# Mutating a minibinder against a Rossmann fold protein

The target is a predicted Rossmann fold nucleotide-binding protein involved in DNA uptake, from Nitratiruptor tergarcus DSM 16512, or possibly one domain of it.

Target sequence: MKIAITGHVNIEKANGKKLIDYRKYDEEVFEKVYEEIALMMEKVFEDLHIEKNDVVLISGMARGVDEIFALYAMNNGLPLFAAIPHKIYWHKARKESAIRYDEILEYAKKSAGFQEISKNYKNIGSSFFARNQFMVDMADIVISYMKYNSPGTMDTIKRAKEAGKYYGNVLDLITK

Starting minibinder, 70 residues: MTANEIGVELYELLEPDDDWLMMAFLFYAQKQKKKGKKIDVKELKKYAEEFQPLTKSEEKALDKLEKKLK

Predicted structure:
């Protein structure tokens, strides 16, 4: 079963903190969001009776929820597929930001793989929308970590609903 | 400039992981196209700020974009 996630880039805002530096996470927020994502996945595995060995996790590799979900996959030995909008995106992220981005991307290559969605960054708008659509098309279900409406999260949820693949905002199921 | 050309300029000015502002731009551009209006960077800034505060780097990128469009 292939599971994609969508969620916030600005996880600090989602947890009542100010984002000061895009290249760093607030350590307390990072740890909280990681634990929340881990609990979300245990809830999904339990509810759907999914065997750990039968899953592939799909990440868009954006800052925040996407990157933490990818780290969760690596830490738990789960196959990871990385969907990258275009080549310049991952080169910029590798150089200037990202918690263990290069390590996570290498893990994806060795497990479920990766895909650069656009070969030409001159079509920037289409590359981000195409990355989101590609993830939804590849996934069997889409889950979300959402505390407020953000443009990218809402775009992916809309696409998942149109495909009949939106499982739900699983964050709501664990934070009660 | 076309909406796509403006989008490429903005992307090149932003930090690598600034997906939310690119997505805000894309939604704003679609909204303006439906209204038959051109892209205005001051309006884009207000629209984006409805989602979250801009960083200094993001404000600088939008200021540079505005100069390129004038």
């Amino acid at each position: 079963m292939k599971i994609a996630i969508t969620g916030h880039v600005n996880i600090e805002k989602a947890n009542g903190k100010k984002l000061i530096d895009y290249r760093k996470y607030d350590e307390e927020v990072f740890e909280k969001v990681y634990e929340e994502i881990a609990l979300m996945m245990e809830k999904v595995f339990e509810d759907l009776h999914i065997e750990k060995n039968d899953v592939v996790l799909i990440s868009g590799m954006a800052r925040g929820v996407d990157e933490i979900f990818a780290l969760y996959a690596m830490n738990n030995g789960l196959p990871l597929f990385a969907a990258i909008p275009h080549k310049i995106y991952w080169h910029k992220a590798r150089k200037e930001s990202a918690i263990r981005y290069d390590e996570i991307l290498e893990y994806a290559k060795k497990s479920a793989g990766f895909q650069e969605i656009s070969k030409n960054y001159k079509n920037i708008g289409s590359s981000f929308f195409a990355r989101n659509q590609f993830m939804v098309d590849m996934a069997d279900i889409v889950i979300s970590y959402m505390k407020y409406n953000s443009p990218g999260t809402m775009d992916t949820i809309k696409r998942a609903k149109e495909a009949g693949k939106y499982y739900g905002n699983v964050l709501d199921l664990i934070t009660k | 400039m076309t909406a796509n050309e403006i989008g490429v300029e903005l992307y090149e000015l932003l930090e690598p992981d600034d997906d939310w502002l690119m997505m805000a731009f894309l939604f704003y551009a679609q909204k303006q196209k439906k209204k038959g209006k051109k892209i205005d960077v001051k309006e884009l800034k207000k629209y984006a700020e409805e989602f979250q505060p801009l960083t200094k780097s993001e404000e600088k990128a939008l200021d540079k974009l505005e100069k390129k469009l004038k």

The site combines target helices, which carry Tyr89, Trp90, Ile124, Phe128, Phe129, Arg131 and Pro151, with loops carrying Asn10, Tyr22, His86, Tyr121 and Lys122. All structures and binding outcomes here are computed by a model, and none is measured. Each mutant is made from the parent, meaning the best design so far, and compared with it.

Mutant 1. Asn4 to Tyr changes the binder's first helix. The model cannot place the starting design reliably on the target, so Asn4 has no known partners. Applied to the parent, the mutation is predicted to disfavor binding. The mutant's placement is just as uncertain, leaving no contacts to explain the loss.

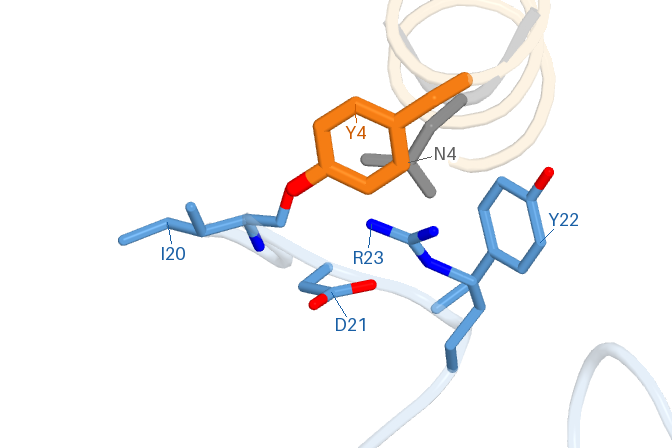
Asn4 to Tyr near target Ile20, Asp21, Tyr22 and Arg23, with the old binder laid onto the new pose, the old side chain gray, the new one orange and target residues blue. In every panel, a dashed line is a polar contact in that particular model; the text counts only contacts that most of the models share.

Mutant 2. Asn4 to Glu, Gly7 to Val and Val8 to Ala in the first helix come with Leu26 to Ala in the second. None of the old residues has a reliable position against the target. With these mutations, the parent is expected to remain the better binder. The pose is still unsettled, and no single change can be blamed.

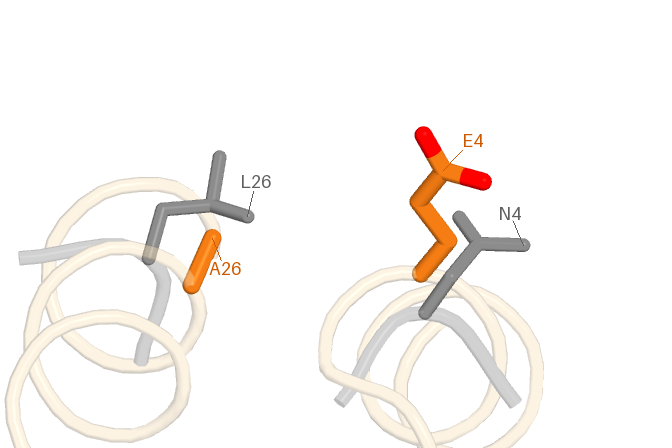
Asn4 to Glu and Leu26 to Ala, with the old binder laid onto the new pose and no target residue near enough to draw.

Mutant 3. Glu58 to Arg reverses a charge in the fourth helix, where the parent's contacts are likewise unknown. The mutation is expected to weaken binding. No dependable pose emerges to show why.

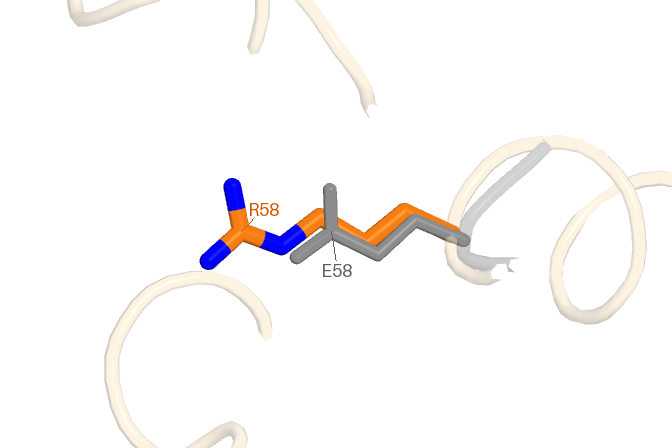
Glu58 to Arg, with the old binder laid onto the new pose and no target residue within drawing range.

Mutant 4. Glu12 to Lys reverses a charge in the first helix, again at a residue without established partners. Modelled against the target, it gives essentially no change in affinity. The binder still has no definite placement, so this says little about what position 12 prefers. The starting design stays the parent.

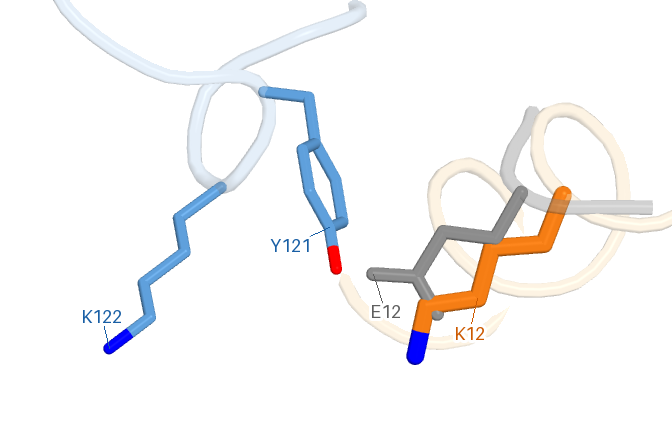
Glu12 to Lys beside target Tyr121 and Lys122.

Mutant 5. Pro16 to Gly alters the loop between the first two helices, where the proline has no contacts that can be trusted. Predicted binding far surpasses the parent's, and this mutant becomes the new parent. The binder now has a defined pose, though Gly16 itself only grazes the target's Lys92. Proline restricts the backbone while glycine allows unusual angles, so the gain probably comes from a loop that lets neighboring residues settle against the target.

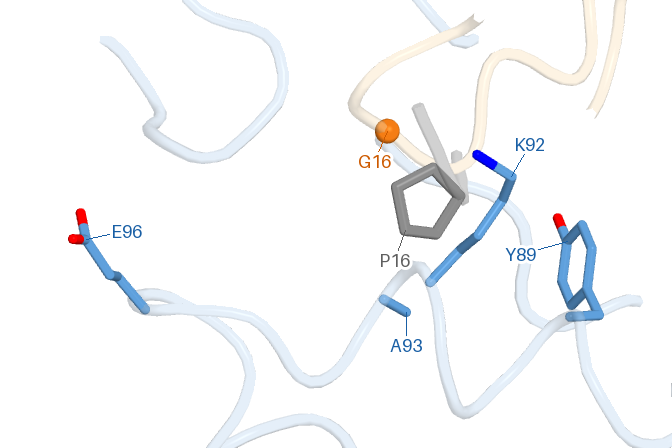
Pro16 to Gly with target Tyr89, Lys92, Ala93 and Glu96.

Mutant 6. Glu9 to Ile, Asp17 to Pro, Asp19 to Glu and Phe27 to Ile are made together. Glu9 has no lasting target contact, and loop residue Asp17 rests on the target's Tyr89 and Ala93. In the second helix, Asp19 touches target Ala62 and Phe128, hydrogen bonds to Tyr89 and forms a salt bridge with Arg131, while Phe27 lies against Phe129, Pro151 and Asp155. The set is predicted to favor binding, and all four mutations carry forward.

Ile9 stays off the target, Pro17 adds Lys92, Glu19 keeps all but Ala62, and Ile27 gives up Asp155. The binder's Leu26 also gains target Ile124. Proline may steady the loop while glutamate preserves the charge pair, but the credit cannot be divided.

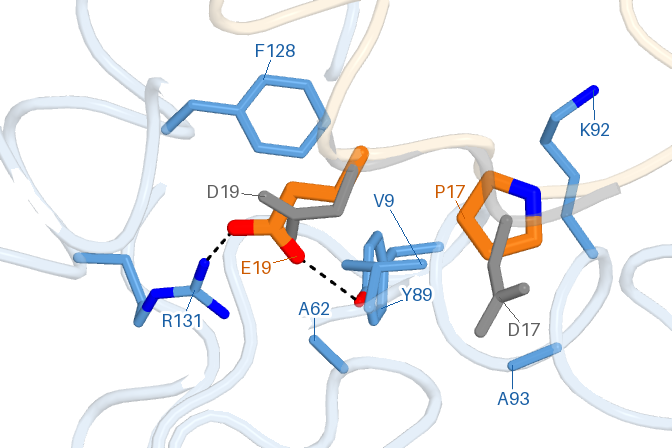
Asp19 to Glu and Asp17 to Pro with target residues including Tyr89, Lys92, Ala93, Phe128 and Arg131.

Mutant 7. Met22 to Tyr replaces a second-helix side chain that lies against the target's Phe128. If it goes in, the parent is predicted to be the far better binder. The tyrosine keeps Phe128 and reaches target Gly125, hydrogen bonding to its backbone. However, the binder's Asn4 loses its bond to the Ile124 backbone, and its Tyr11 lets go of Lys92. A rigid ring probably fits less easily than flexible methionine and shifts the first helix.

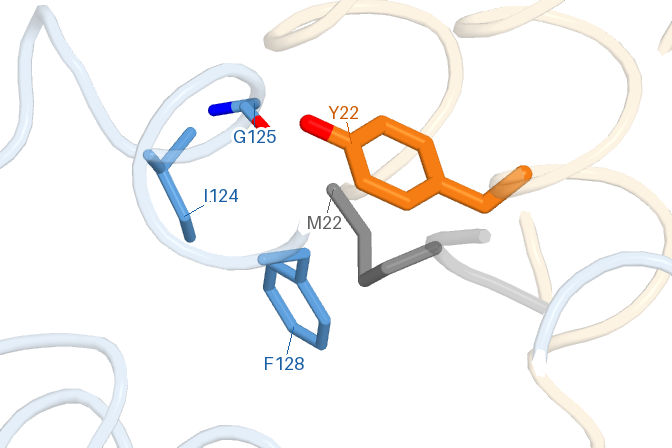
Met22 to Tyr among target Ile124, Gly125 and Phe128.

Mutant 8. This one combines Asn4 to Gln, Val8 to Ser, Glu15 to Gln and Gln52 to His. Asn4 hydrogen bonds to the target backbone at Lys122 and Ile124, Val8 rests on Lys122, and Glu15 brushes Arg23 and Lys92. Gln52, in a later loop, touches target Asn10 and Lys13 and hydrogen bonds to Tyr22 and Tyr148. The combination is expected to weaken binding greatly.

Gln4 moves to target Ser126, Ser8 bonds to the Gly125 backbone, Gln15 has no steady partner, and His52 retains only Lys13. The binder's Tyr11 also loses Lys92 and Tyr121. Two separate patches are disturbed, and either could account for the drop.

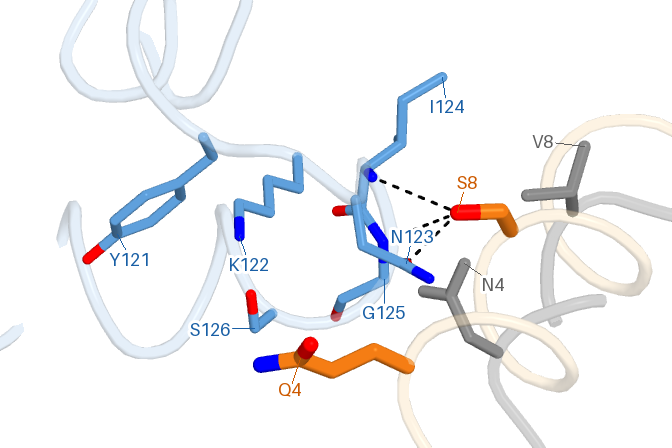
Asn4 to Gln and Val8 to Ser along the target stretch from Tyr121 to Ser126.

Mutant 9. Met22 to Glu puts an acid in place of the methionine that meets target Phe128. The computed result is a large loss in affinity. The model can no longer settle on a pose. Burying a charge against an aromatic ring is costly, and together with the tyrosine result this suggests that position 22 needs a side chain that is both nonpolar and adaptable.

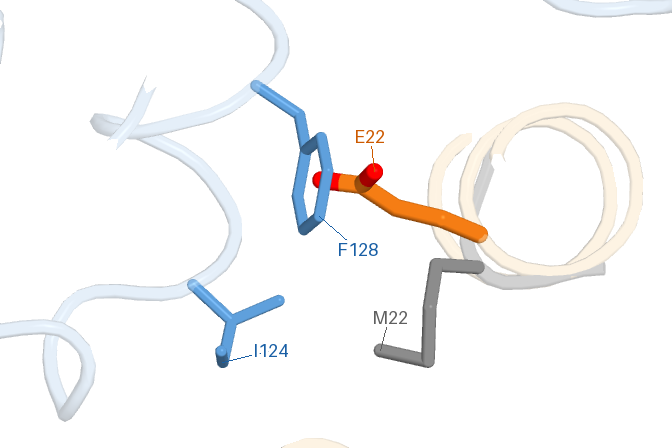
Met22 to Glu, laid onto the earlier design's pose, near target Ile124 and Phe128.

Mutant 10. The mutations are Tyr11 to Phe, Asp18 to Glu, Glu19 to Gln and Gln30 to Asn. Tyr11 hydrogen bonds to target His86, bonds through its backbone to Lys92, and touches both along with Tyr121, Ile124 and Phe128. Asp18 skims target Tyr22, Glu19 holds Tyr89, Phe128 and Arg131, and Gln30 leans on Phe129. Predicted binding trails the parent's by a wide margin.

Phe11, lacking the hydroxyl, leaves His86 and shifts toward Ile88 and Tyr89. Glu18 settles on target Tyr22, Gln19 has only a hydrogen bond to Arg131 in place of the salt bridge, and the shorter Asn30 loses Phe129. The binder's Asn4 trades its backbone bonds for one to Asn123. The weakened polar pairings are plausible causes, though none is isolated.

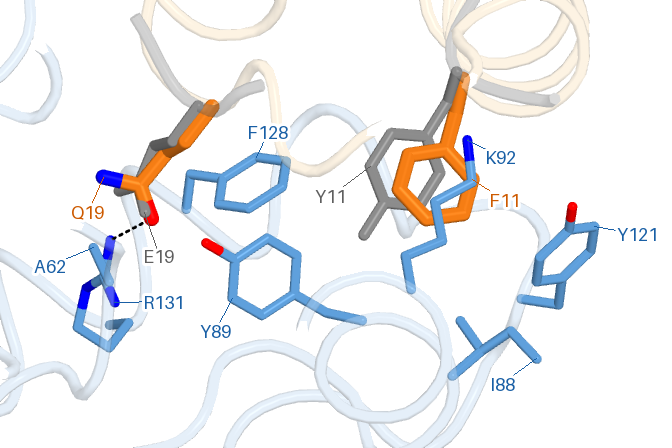
Tyr11 to Phe and Glu19 to Gln with target residues including Ile88, Tyr89, Lys92, Phe128 and Arg131.

Mutant 11. Gln52 to Arg changes the loop residue that touches target Asn10 and Lys13 and hydrogen bonds to Tyr22 and Tyr148. The model predicts that this strongly disfavors binding. No reliable pose remains. Arginine is longer and would bring a positive charge near Lys13, and since histidine also misses the tyrosine bonds, glutamine's reach and neutral amide seem to suit this spot.

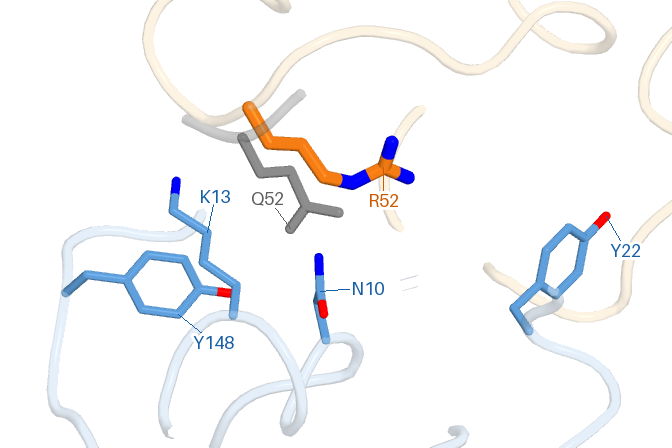
Gln52 to Arg with target Asn10, Lys13, Tyr22 and Tyr148.

Mutant 12. Gln30 to Ile swaps a second-helix residue that leans on the target's Phe129. With this mutation, the parent is expected to be much the better binder. Ile30 still touches Phe129, but the binder's Asn4 loses both backbone bonds and its Tyr11 loses Tyr121. The branched side chain may nudge the whole binder, although the local contact does not explain so large a loss.

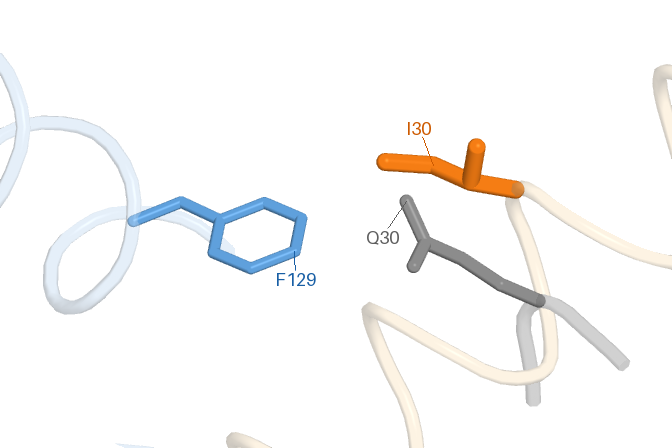
Gln30 to Ile beside target Phe129.

Mutant 13. Glu19 to Trp replaces the acid that pairs with target Arg131, hydrogen bonds to Tyr89 and touches Phe128. It is expected to weaken binding sharply. Trp19 nestles against Tyr89, Trp90 and Phe128 but makes neither polar link. The binder's Asn4 and Tyr11 also lose hydrogen bonds, to the target backbone and His86 respectively. Aromatic packing apparently cannot replace the charge pair, and the bulk may displace the first helix.

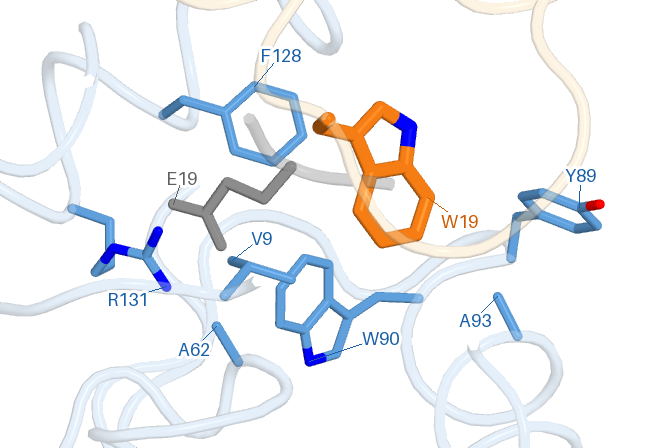
Glu19 to Trp with target residues including Tyr89, Trp90, Phe128 and Arg131.

Mutant 14. Glu19 to Gly removes that same side chain, with its links to target Tyr89, Phe128 and Arg131. The model gives a large loss in affinity. Gly19 holds nothing steadily, and the binder's Asn4, Trp20 and Leu26 each lose a contact. Since both a larger and a smaller residue fall short, the missing acid is the likely common cause, though glycine may also loosen the helix.

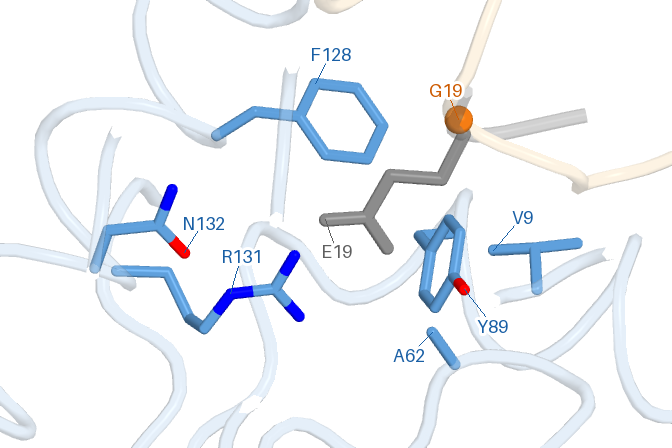
Glu19 to Gly with target residues including Ala62, Tyr89, Phe128 and Arg131.

Mutant 15. Val8 to Leu, Glu19 to Lys, Trp20 to Tyr and Leu26 to Val go in together. In the parent, Val8 touches target Lys122, Glu19 pairs with Arg131, and Trp20 lies on Val9 and Tyr22, hydrogen bonding to the latter. Leu26 covers target Ile124, Gly125, Phe128 and Phe129. Modelled binding falls far behind the parent's. The pose becomes uncertain. Lysine facing Arg131 should be repulsive, which fits the other results at position 19, but the accompanying mutations may contribute.

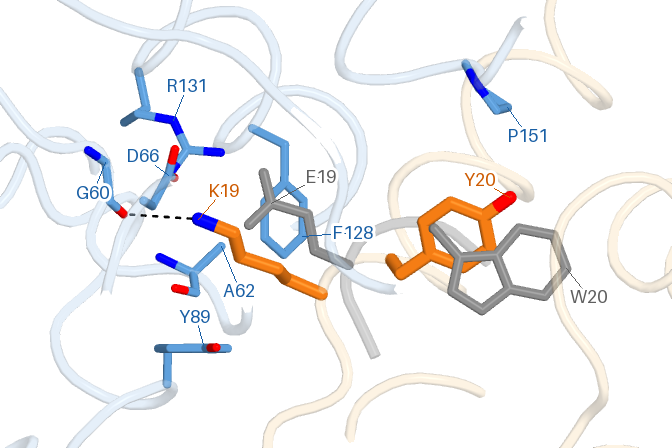
Glu19 to Lys and Trp20 to Tyr with target residues including Tyr89, Phe128, Arg131 and Pro151.

Mutant 16. Tyr11 to Phe returns, with Ala24 to Arg, Leu26 to Ala and Phe51 to Tyr. Tyr11 bonds to target His86, Ala24 touches Pro151, and Leu26 spans Ile124, Gly125, Phe128 and Phe129. Phe51, in the third helix, rests on target Ser150 and Pro151 and bonds through its backbone to Lys13. Together the mutations are predicted to disfavor binding heavily.

Phe11 again loses His86, Ala26 reaches only Gly125, and Tyr51 keeps its packing but drops the Lys13 bond. Arg24 stays on Pro151, while the binder's Met23 leaves it and Trp20 leaves target Tyr22. Thinner hydrophobic packing could be responsible, as could the missing hydroxyl.

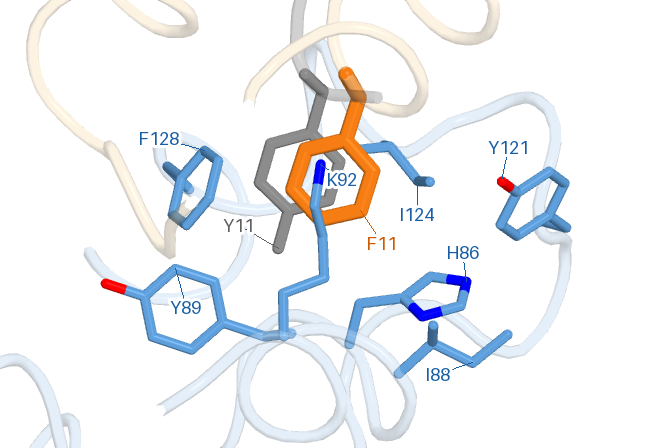
Tyr11 to Phe with target residues including His86, Tyr89, Lys92, Tyr121 and Ile124.

Mutant 17. Trp20 to Phe shrinks the ring that lies on target Val9 and Tyr22 and hydrogen bonds to that tyrosine. With this change, the parent is predicted to be outperformed, and the mutant takes its place. Phe20 gives up those contacts and sits on target Pro151. The binder's Pro17 gains Arg23 and Arg94, and its Gln52 gains a hydrogen bond to Asn10, while Tyr11 leaves Phe128 and Gln52 leaves Lys13. The smaller, wholly nonpolar ring may let the nearby loop seat more closely.

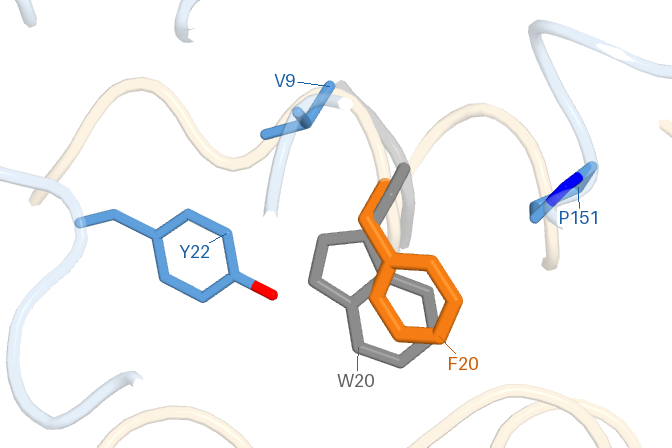
Trp20 to Phe with target Val9, Tyr22 and Pro151.

Mutant 18. Gly16 to Asp and Pro17 to Asp come with Gln30 to Lys and Asp63 to Glu. Gly16 lightly touches target Arg23 and Trp90, and Pro17 sits among Tyr22, Arg23, Arg63, Trp90 and Arg94. Gln30 meets target Phe129, and the binder's Asp63 has no steady partner. The set is expected to weaken binding, so the parent stays.

Asp16 touches target Lys92 and Ala93, Asp17 touches only Arg63 and Ala93, and neither Lys30 nor Glu63 holds the target. Despite the basic residues nearby, the new acids form no salt bridges. Loop shape may matter more than charge here, though losing Phe129 could also count.

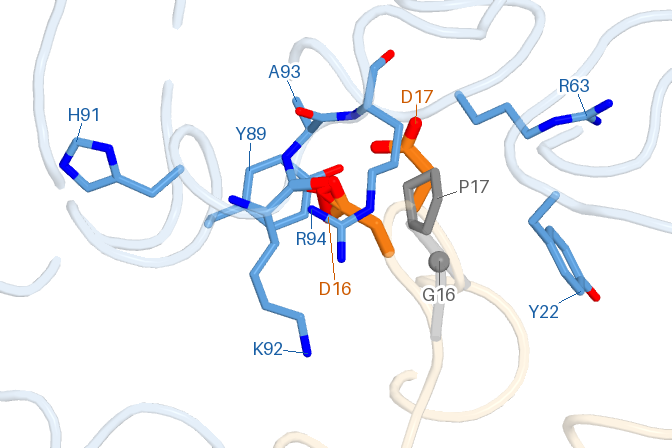
Pro17 to Asp and Gly16 to Asp with target residues including Tyr22, Arg63, Lys92, Ala93 and Arg94.

The best design overall is mutant 17, which carries Glu9 to Ile, Pro16 to Gly, Asp17 to Pro, Asp19 to Glu, Trp20 to Phe and Phe27 to Ile. It is predicted to bind far better than the starting design, with a confidently modelled interface.

Final sequence: MTANEIGVILYELLEGPDEFLMMAFLIYAQKQKKKGKKIDVKELKKYAEEFQPLTKSEEKALDKLEKKLK

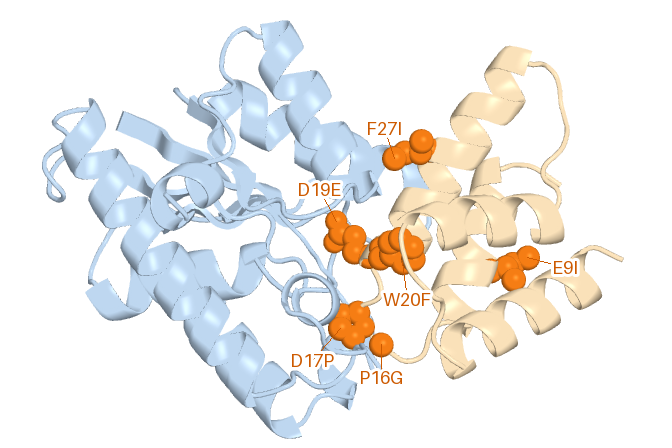
The whole final complex, with the target pale blue, the binder pale orange and the side chains that differ from the start as orange spheres.

The predictions favor a binder whose second helix lays nonpolar side chains across the target's Ile124, Phe128, Phe129 and Pro151. Phe20, Met22, Met23, Leu26 and Ile27 supply them. Single mutations support phenylalanine over tryptophan at 20, and flexible methionine over tyrosine or glutamate at 22. Beside this patch, position 19 needs an acid to pair with target Arg131. In the preceding loop, the model prefers glycine to proline at 16, while the support for Pro17 comes only from combined mutations.

Around that core, the favored design keeps precise polar contacts. The binder's Asn4 bonds to the target backbone at Lys122 and Ile124, and its Tyr11 to His86, though neither is tested alone in a settled pose. Gln30 leans on target Phe129, and Gln52 bonds to target Asn10 and Tyr22. The binder's Phe51, Thr55 and Glu58 extend the interface, Phe51 against target Pro151 and the other two against target Tyr22.

The predictions argue against removing the acid at 19, putting charge or a rigid ring at 22, and replacing the glutamines with isoleucine at 30 or arginine at 52. They also caution against judging a mutation by its own contacts, since a new local contact often comes at the cost of the first helix's hold on the target.